User: Which surface of this SCP2 domain-containing protein from Acidimicrobiaceae does my antibody Fv cover?

Target: MGKWLSQEWIDDTKALGGDMPVRPGLGAKINYLVTDGPEGDAQYFWVVEDGRLSDAGLGELEGAELQMTMTYEDARSIQTGSLDANTAFMQGKLKVTGSDMSKLLQLLPITSSPEYRTLETKLAELTEF

Starting Fv: VH: EVQLVQSGAEVKKPGASVKVSCKASGYTSKAYFIYWVRQAPGQGLEWIGEITSYNGETNFNEKFKSRATLTVDTSTSTAYLELSSLRSEDTAVYYCARLRGKRYWGQGTLVTVSS VL: DIQMTQSPSSLSASVGDRVTITCKASQNIYNFLAWFQQKPGKAPKGLIYSADKLESGVPSRFSGSGSGTDFTLTISSLQPEDFATYYCQQFLLSPYTFGQGTKVEIK

Predicted structure:
């Protein structure tokens, strides 16, 4: 069981995200900033290619098209399933910015899918918060 | 509770610039963004753009991008909208807004552009 | 840009009436839709977010429904304080456009 925002959590994320259905041409490079945590701010990144997670890591990815920013408490609520990500966006708790905002449209079919909901549930079960 | 207080009404001539301020009080976590909306007399609402307070990143309605500047001063919790090359069509009430679980709106700033 | 079209542009109603207002998006916006109320001379006030979720402090007579392109705001029993102009706004893609507004007037 991996501590949230640790390398083990990243490894679990990559394993689960790599098993998503292939969706040709859908992807984005995404930086995440989680602010105000007990150990300060945390950064990680995802690379989504053809509907699947092809890479992820701690830190900032140069050349990412999207930036997602949220507080530690809000991010924890999303990760534990108590706050829906679309609701968080509409409430201003999840902020999406970036150099190519059209990439957000490419993520929505993925993140709105039942396979993605299953991934979120499985990852939460493997994660110590 | 967050309160947003905007600067007072402005009267400008065509071609001038205006700078509207929006000061947050009562709650000062790292704000994710402040956005700006305007409303011409008798008209509907129009989204202008937004700024992310923690890093200054902006996103604009293309209609305003060449004339609008958004900034934030985190030490004073104050956001600014500057609109240049004013025209009579820019006469409107300008609102700042912040969303954090609940929508918080400034009281509005009337900008009148007349010869 | 995503166009948001409200219907009707105005309506007259009596206290106690059930009022419905529709909002149509020019493309799929999923549930990235909010509803606002505005009284003359005042800033807008949020009512509904994520298409169907009530903002805190908003009376339960307000409800939202819909997803995709077709959305509805309903006031189940109109009260005197509900005579106002109502706007929808999409939050999927910038510019985050508003509908043209629906004025609810006393009959």
């Amino acid at each position: 069981m991996g501590k949230w925002l640790s390398q083990e959590w990243i490894d679990d994320t990559k394993a689960l995200g790599g098993d998503m259905p292939v969706r040709p041409g859908l992807g984005a490079k995404i930086n995440y900033l989680v602010t105000d945590g007990p150990e300060g701010d945390a950064q990680y990144f995802w690379v989504v290619e053809d509907g699947r997670l092809s890479d992820a890591g701690l830190g900032e990815l140069e050349g990412a098209e999207l930036q997602m920013t949220m507080t530690y408490e809000d991010a924890r609520s999303i990760q534990t399933g108590s706050l829906d990500a679309n609701t968080a966006f509409m409430q201003g708790k999840l902020k999406v910015t970036g150099s190519d905002m059209s990439k957000l449209l490419q993520l929505l079919p993925i993140t709105s899918s039942p396979e993605y909901r299953t991934l979120e549930t499985k990852l939460a079960e493997l994660t110590e918060f | 509770e967050v309160q947003l207080v905007q600067s007072g009404a402005e009267v400008k001539k065509p071609g001038a610039s205006v700078k509207v301020s929006c000061k947050a009080s009562g709650y000062t976590s790292k704000a994710y963004f402040i956005y700006w909306v305007r409303q011409a007399p008798g008209q509907g609402l129009e989204w202008i753009g937004e700024i992310t307070s923690y890093n200054g990143e902006t996103n604009f309605n293309e209609k305003f991008k060449s004339r609008a500047t958004l900034t934030v001063d985190t030490s004073t919790s104050t956001a600014y909208l500057e609109l240049s090359s004013l025209r009579s069509e820019d006469t409107a009430v300008y609102y700042c807004a912040r969303l954090r679980g609940k929508r918080y709106w400034g009281q509005g700033t009337l900008v009148t552009v007349s010869s | 840009d995503i166009q948001m079209t409200q219907s009707p542009s105005s309506l007259s109603a009596s206290v106690g009436d059930r009022v419905t207002i529709t909002c149509k998006a020019s493309q799929n916006i999923y549930n990235f839709l909010a509803w606002f109320q505005q009284k003359p001379g005042k800033a807008p006030k949020g009512l509904i977010y994520s298409a169907d979720k009530l903002e805190s402090g908003v009376p339960s007579r307000f409800s939202g429904s819909g997803s995709g392109t077709d959305f509805t705001l309903t006031i189940s029993s109109l009260q005197p304080e509900d005579f106002a102009t109502y706007y929808c706004q999409q939050f999927l893609l910038s510019p985050y456009t508003f509908g043209q507004g629906t004025k609810v007037e006393i009959k």

Expert: The heavy chain covers strands around target T35, T69 and K95 and the loop at G92. The light chain covers helices bearing target M90, L105 and L108. Numbering is sequential along each chain. All structures and binding effects here are computed, not measured.

User: Light F32 contacts target N86, F89, M90 and L108; light L92 and L93 touch L105. Do light F32->S, L92->M and L93->Y improve or spoil binding?

Expert: They are predicted to spoil it badly. No reliable pose emerges, but serine probably cannot replace the ring's broad hydrophobic contact.

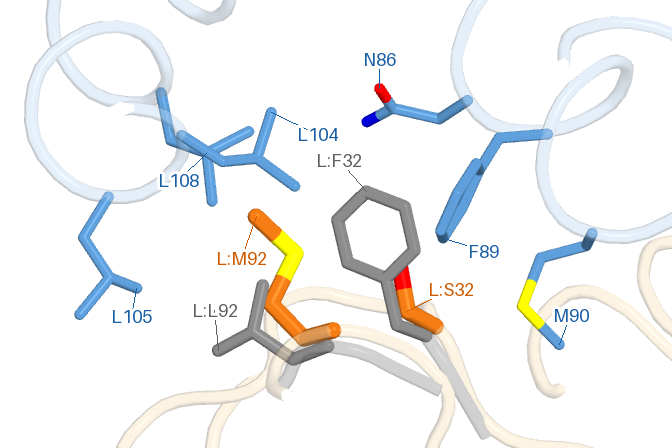
Light F32->S and L92->M overlaid on the parent's pose near target F89, M90 and L105, with old side chains gray, new ones orange and target residues blue. Throughout, dashed lines are the polar contacts of just the one model drawn; the text follows the consensus of the predictions, so the two can differ.

User: Heavy L99 rests against target Q91 and G92, and light Y30 against L108. Are heavy L99->D and light Y30->A worth keeping?

Expert: No, predicted binding falls sharply, and the pose is uncertain. Burying a charge or losing the ring could each be costly.

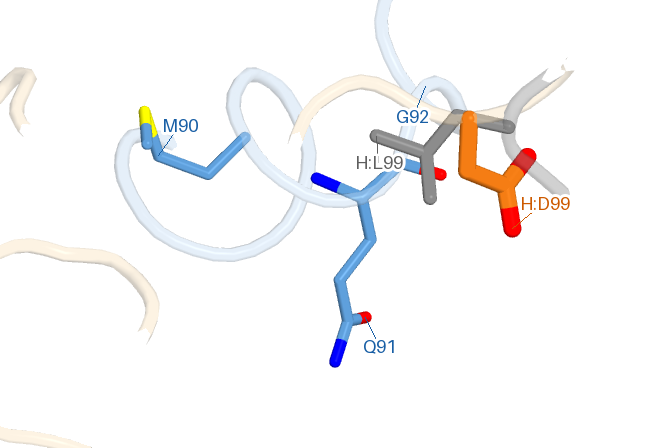
Heavy L99->D beside target M90, Q91 and G92.

User: Heavy K30 touches target T35 and salt-bridges D41. Heavy Y32 lies against T69, M70, T71 and K95, hydrogen-bonding to T35 and the T71 backbone. Tag heavy K30->Y with Y32->F: better, worse or tie?

Expert: Far worse in the model, with no dependable pose. Losing the charge and the hydroxyl may remove polar anchors.

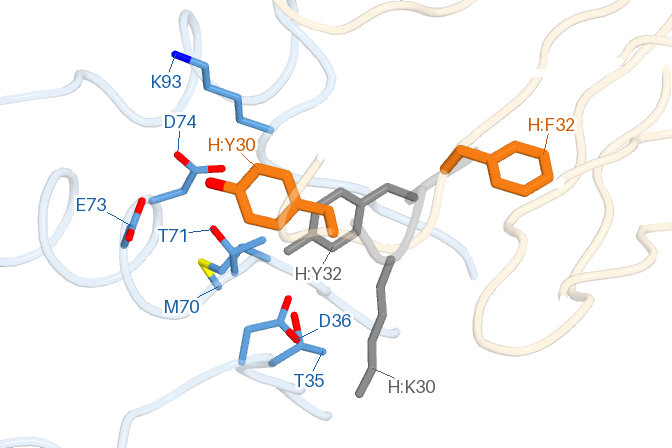
Heavy K30->Y and Y32->F overlaid on the parent's pose near target T35, T71 and E73.

User: Does heavy L99->H, at the target's Q91–G92 contact, help or hurt alongside light F32->A, at the patch around M90?

Expert: The pair is expected to hurt. Histidine keeps leucine's contacts and adds hydrogen bonds to the target's M90 and Q91 backbone. Alanine retains only M90, and that lost packing probably outweighs the gain.

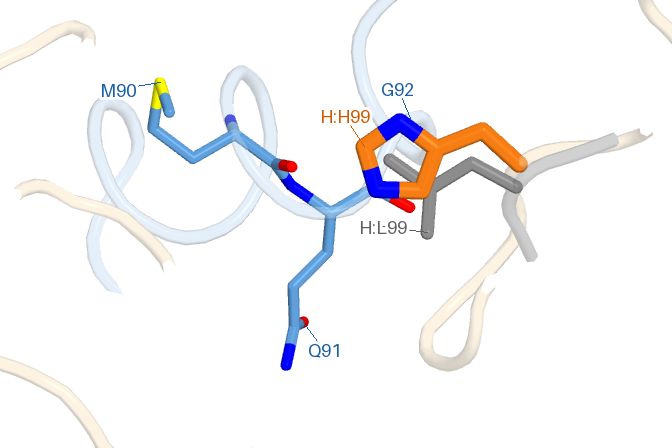
Heavy L99->H beside target M90, Q91 and G92.

User: Heavy Y54 touches target L33 and hydrogen-bonds to T69, which heavy Y32 also contacts. Would you keep heavy Y32->V with Y54->V?

Expert: No, computed binding drops steeply and the Fv has no convincing placement. Valines presumably lack the reach and hydroxyls these strands favor.

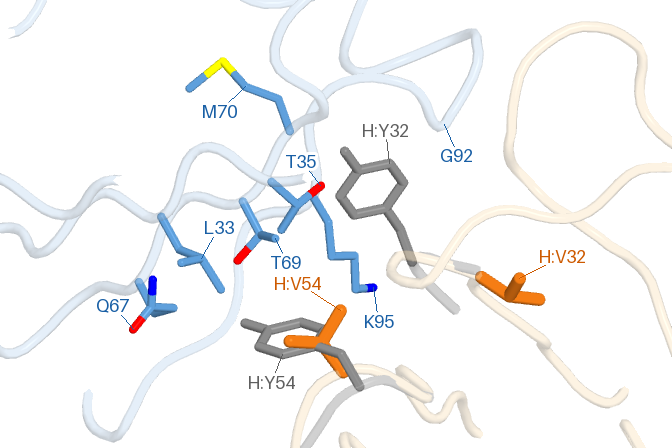
Heavy Y32->V and Y54->V overlaid on the parent's pose near target L33, T35 and T69.

User: How would you tag heavy Y54->E with light F32->R, replacing the rings against target L33 and F89, respectively?

Expert: Much worse, as predicted. The pose is unresolved, though charges plausibly suit these hydrophobic neighbors poorly.

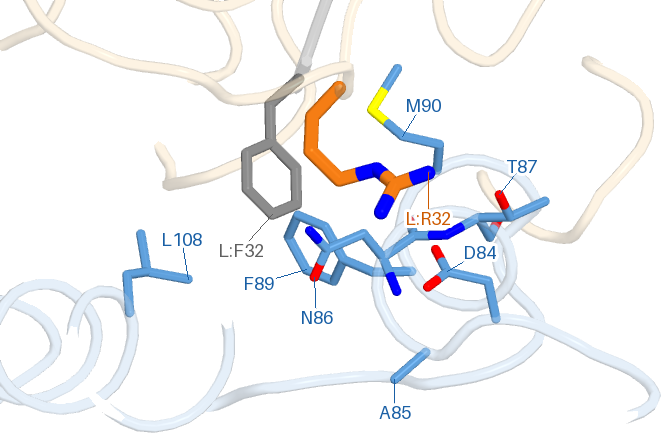
Light F32->R overlaid on the parent's pose near target N86, F89 and M90.

User: Neither heavy A31 nor light S94 steadily touches the target. Do heavy A31->V and light S94->P strengthen or weaken binding?

Expert: They greatly strengthen predicted binding, and this variant becomes the parent. Valine meets target T35 and T69, while proline reaches M101. Added nonpolar contact and a stiffer light loop may help, but neither mutation is tested alone.

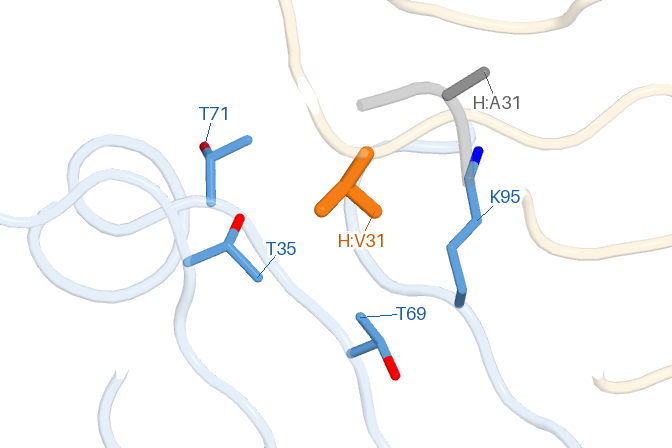
Heavy A31->V beside target T35 and T69.

User: Heavy R100 salt-bridges target D74, and light L93 now touches M101 and L105. Should heavy R100->N and light L93->Y stay?

Expert: No, modelled binding declines. Asparagine only grazes D74 and the nearby loop, while tyrosine keeps L105 but loses M101. Either loss could contribute.

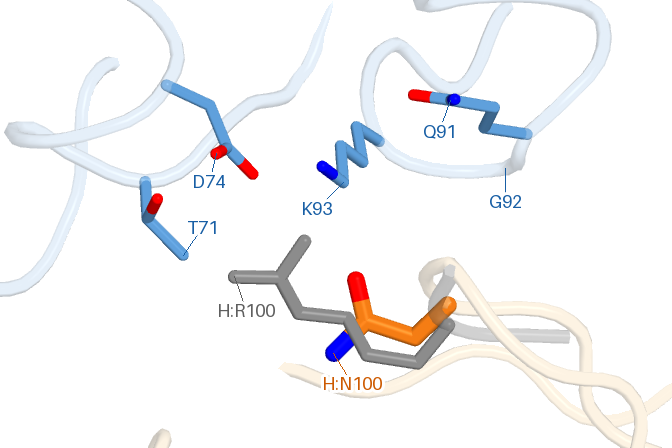
Heavy R100->N near target D74, Q91, G92 and K93.

User: Light F91 contacts target M90, light P94 contacts M101, and light Y96 brushes F89 and M101. Better, worse or tie for light F91->L, P94->D and Y96->F?

Expert: Far worse, by prediction. Leucine keeps M90 and heavy V31 gains T71, but aspartate scarcely reaches M101 and phenylalanine makes no lasting contact. A charge replacing proline beside methionine is a likely liability.

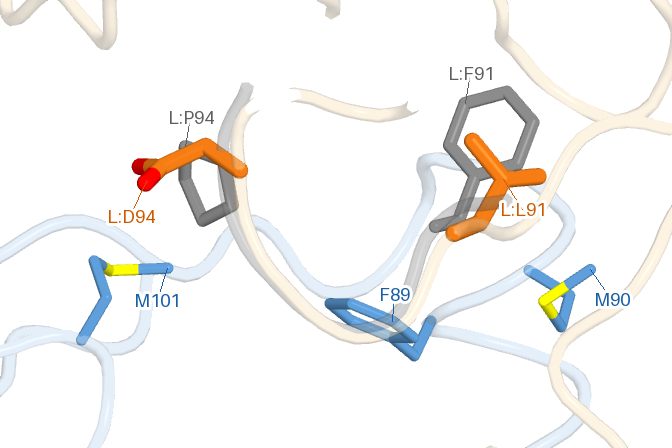
Light F91->L and P94->D near target F89, M90 and M101.

User: Light Y30 and F32 share target L108, and light S50 skims T87 and M90. Do light Y30->W, F32->Y and S50->V improve or spoil things?

Expert: They spoil predicted binding severely. Both rings keep their contacts, tyrosine adds a hydrogen bond to target N86, and valine settles against M90. These contacts do not explain the decline.

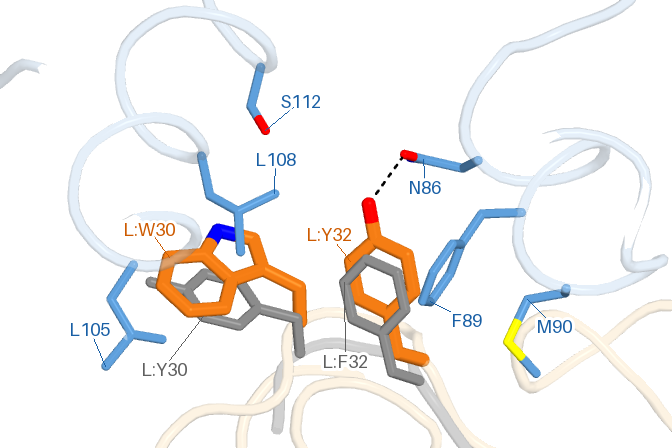
Light Y30->W and F32->Y near target N86, M90 and L108.

User: Light Y49, in the framework, touches target M90 and hydrogen-bonds to Q91. Is light Y49->H worth adopting with light Y30->M and F91->L, at the L108 and M90 contacts?

Expert: No, binding is expected to weaken. Methionine and leucine preserve those contacts. Histidine still touches Q91 but loses M90 and the hydrogen bond, perhaps because it is shorter.

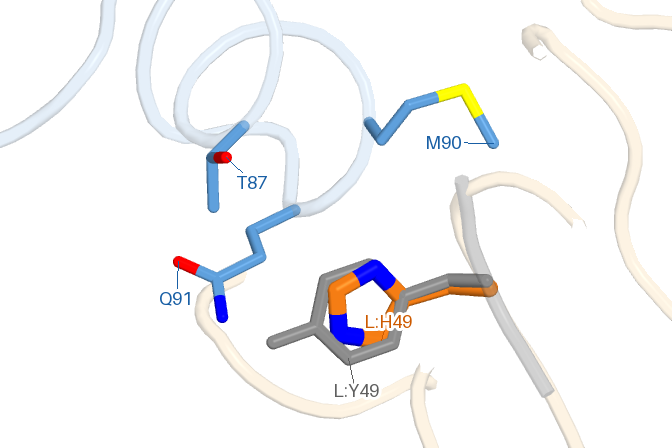
Light Y49->H near target T87, M90 and Q91.

User: Heavy Y54 now lies against target L33 and T35 and hydrogen-bonds to D41; light Y96 grazes F89 and M101. What tag fits heavy Y54->K with light Y96->P?

Expert: Much worse in the calculations. Lysine keeps T35 and salt-bridges D36 and D41, but loses L33; proline has no steady contact. The charge pairs may not repay the lost ring, or proline may distort its loop.

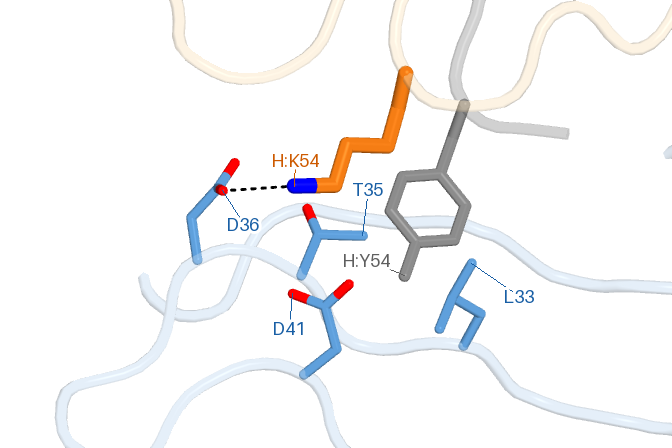
Heavy Y54->K near target L33, T35, D36 and D41.

User: Heavy R100 pairs with target D74, heavy R103 brushes M90, and light L92 touches L105. Do heavy R100->G, heavy R103->T and light L92->P help or hurt?

Expert: Seemingly neither: predicted binding is about level, so the parent stays. Proline keeps L105. The salt bridge disappears, threonine makes no steady contact, and heavy L99 and G101 lose their hold on target Q91 and G92. New contacts may compensate: heavy V31 with T71, light K53 with T87, and light L93 with S102.

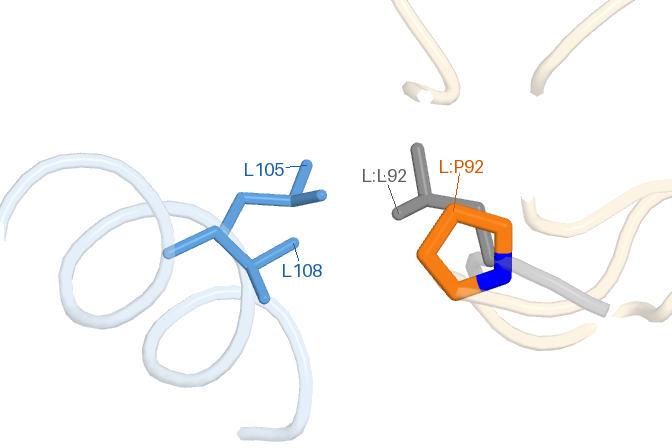
Light L92->P beside target L105 and L108.

User: Heavy T52 hardly reaches target T97. Would you keep heavy T52->V together with heavy R100->Y, at the D74 salt bridge?

Expert: Yes, predicted binding improves, making this the parent. Valine contacts target K95, while tyrosine hydrogen-bonds to D74 and lies against K93. Heavy V31 also gains T71 and K95, and heavy F33 gains T97. Packing along the lysines' hydrocarbon stems may supply the benefit.

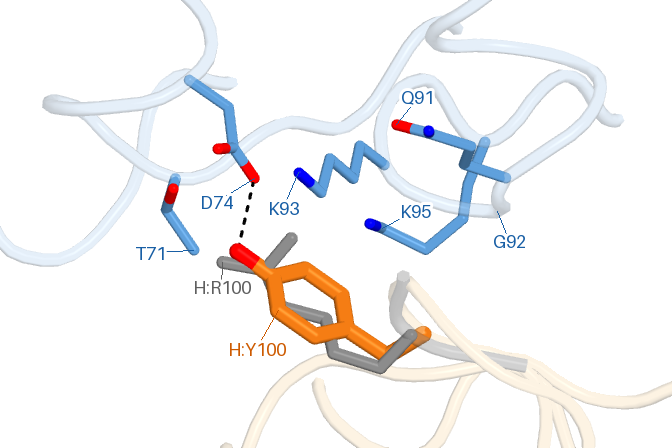
Heavy R100->Y near target D74 and K93.

User: Heavy V31 touches target T71 and K95, heavy F33 touches K95 and T97, and heavy L99 touches Q91 and G92. How do you tag heavy V31->A, F33->Y and L99->N?

Expert: Better in the model, and all three carry forward. The restored alanine's backbone hydrogen-bonds to target K95. Tyrosine contacts G92 and K95 and bonds to the V96 backbone, while asparagine bonds to the M90 backbone. Satisfying these polar groups probably helps collectively. The reversion also suggests that valine is dispensable here.

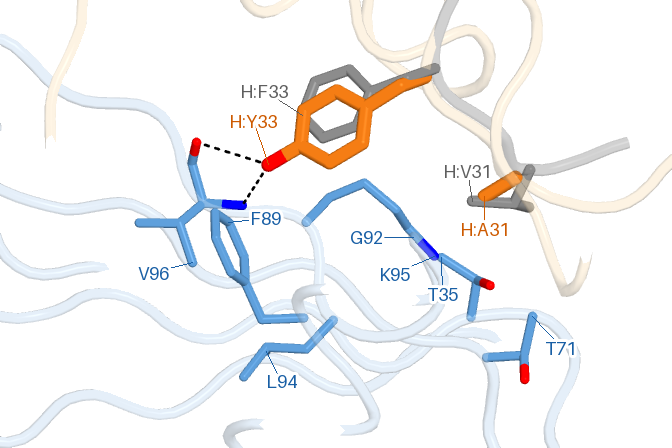
Heavy V31->A and F33->Y near target G92, K95 and V96.

User: Which design is best overall?

Expert: That variant, predicted to bind far better than the start, with a confidently modelled interface. It carries heavy F33->Y, T52->V, L99->N and R100->Y, plus light S94->P.

Sequence: VH: EVQLVQSGAEVKKPGASVKVSCKASGYTSKAYYIYWVRQAPGQGLEWIGEIVSYNGETNFNEKFKSRATLTVDTSTSTAYLELSSLRSEDTAVYYCARNYGKRYWGQGTLVTVSS VL: DIQMTQSPSSLSASVGDRVTITCKASQNIYNFLAWFQQKPGKAPKGLIYSADKLESGVPSRFSGSGSGTDFTLTISSLQPEDFATYYCQQFLLPPYTFGQGTKVEIK

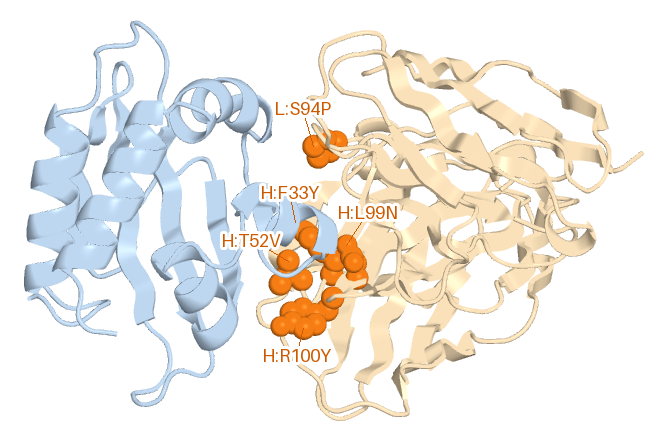
The final complex, with the target pale blue, the binder pale orange and side chains differing from the start as orange spheres.

User: What does this target want from a binder?

Expert: On its helices, the predictions favor hydrophobic cover: phenylalanine at light 32 against F89, M90 and L108, aromatics at light 30, 49 and 91, leucine at light 93 against M101 and L105, and proline at light 94 against M101.

On its strands and loops, they favor rings that also hydrogen-bond: tyrosines at heavy 33, 54 and 100, reaching the V96 backbone, D41 and D74. Valine at heavy 52 suits target K95, and neutral asparagine at heavy 99 suits the M90 backbone. Heavy G101 bonds backbone to backbone with Q91, and heavy K30 ends up paired with E73. The D74 salt bridge appears replaceable.

The predictions discourage replacing light F32 or heavy Y54, and placing aspartate at heavy 99 or light 94. Variants replacing heavy Y32 also fare poorly, although it is not among the final contacts. Since every variant combines mutations, these preferences remain inferences, and an extra hydrogen bond or salt bridge does not ensure better predicted binding.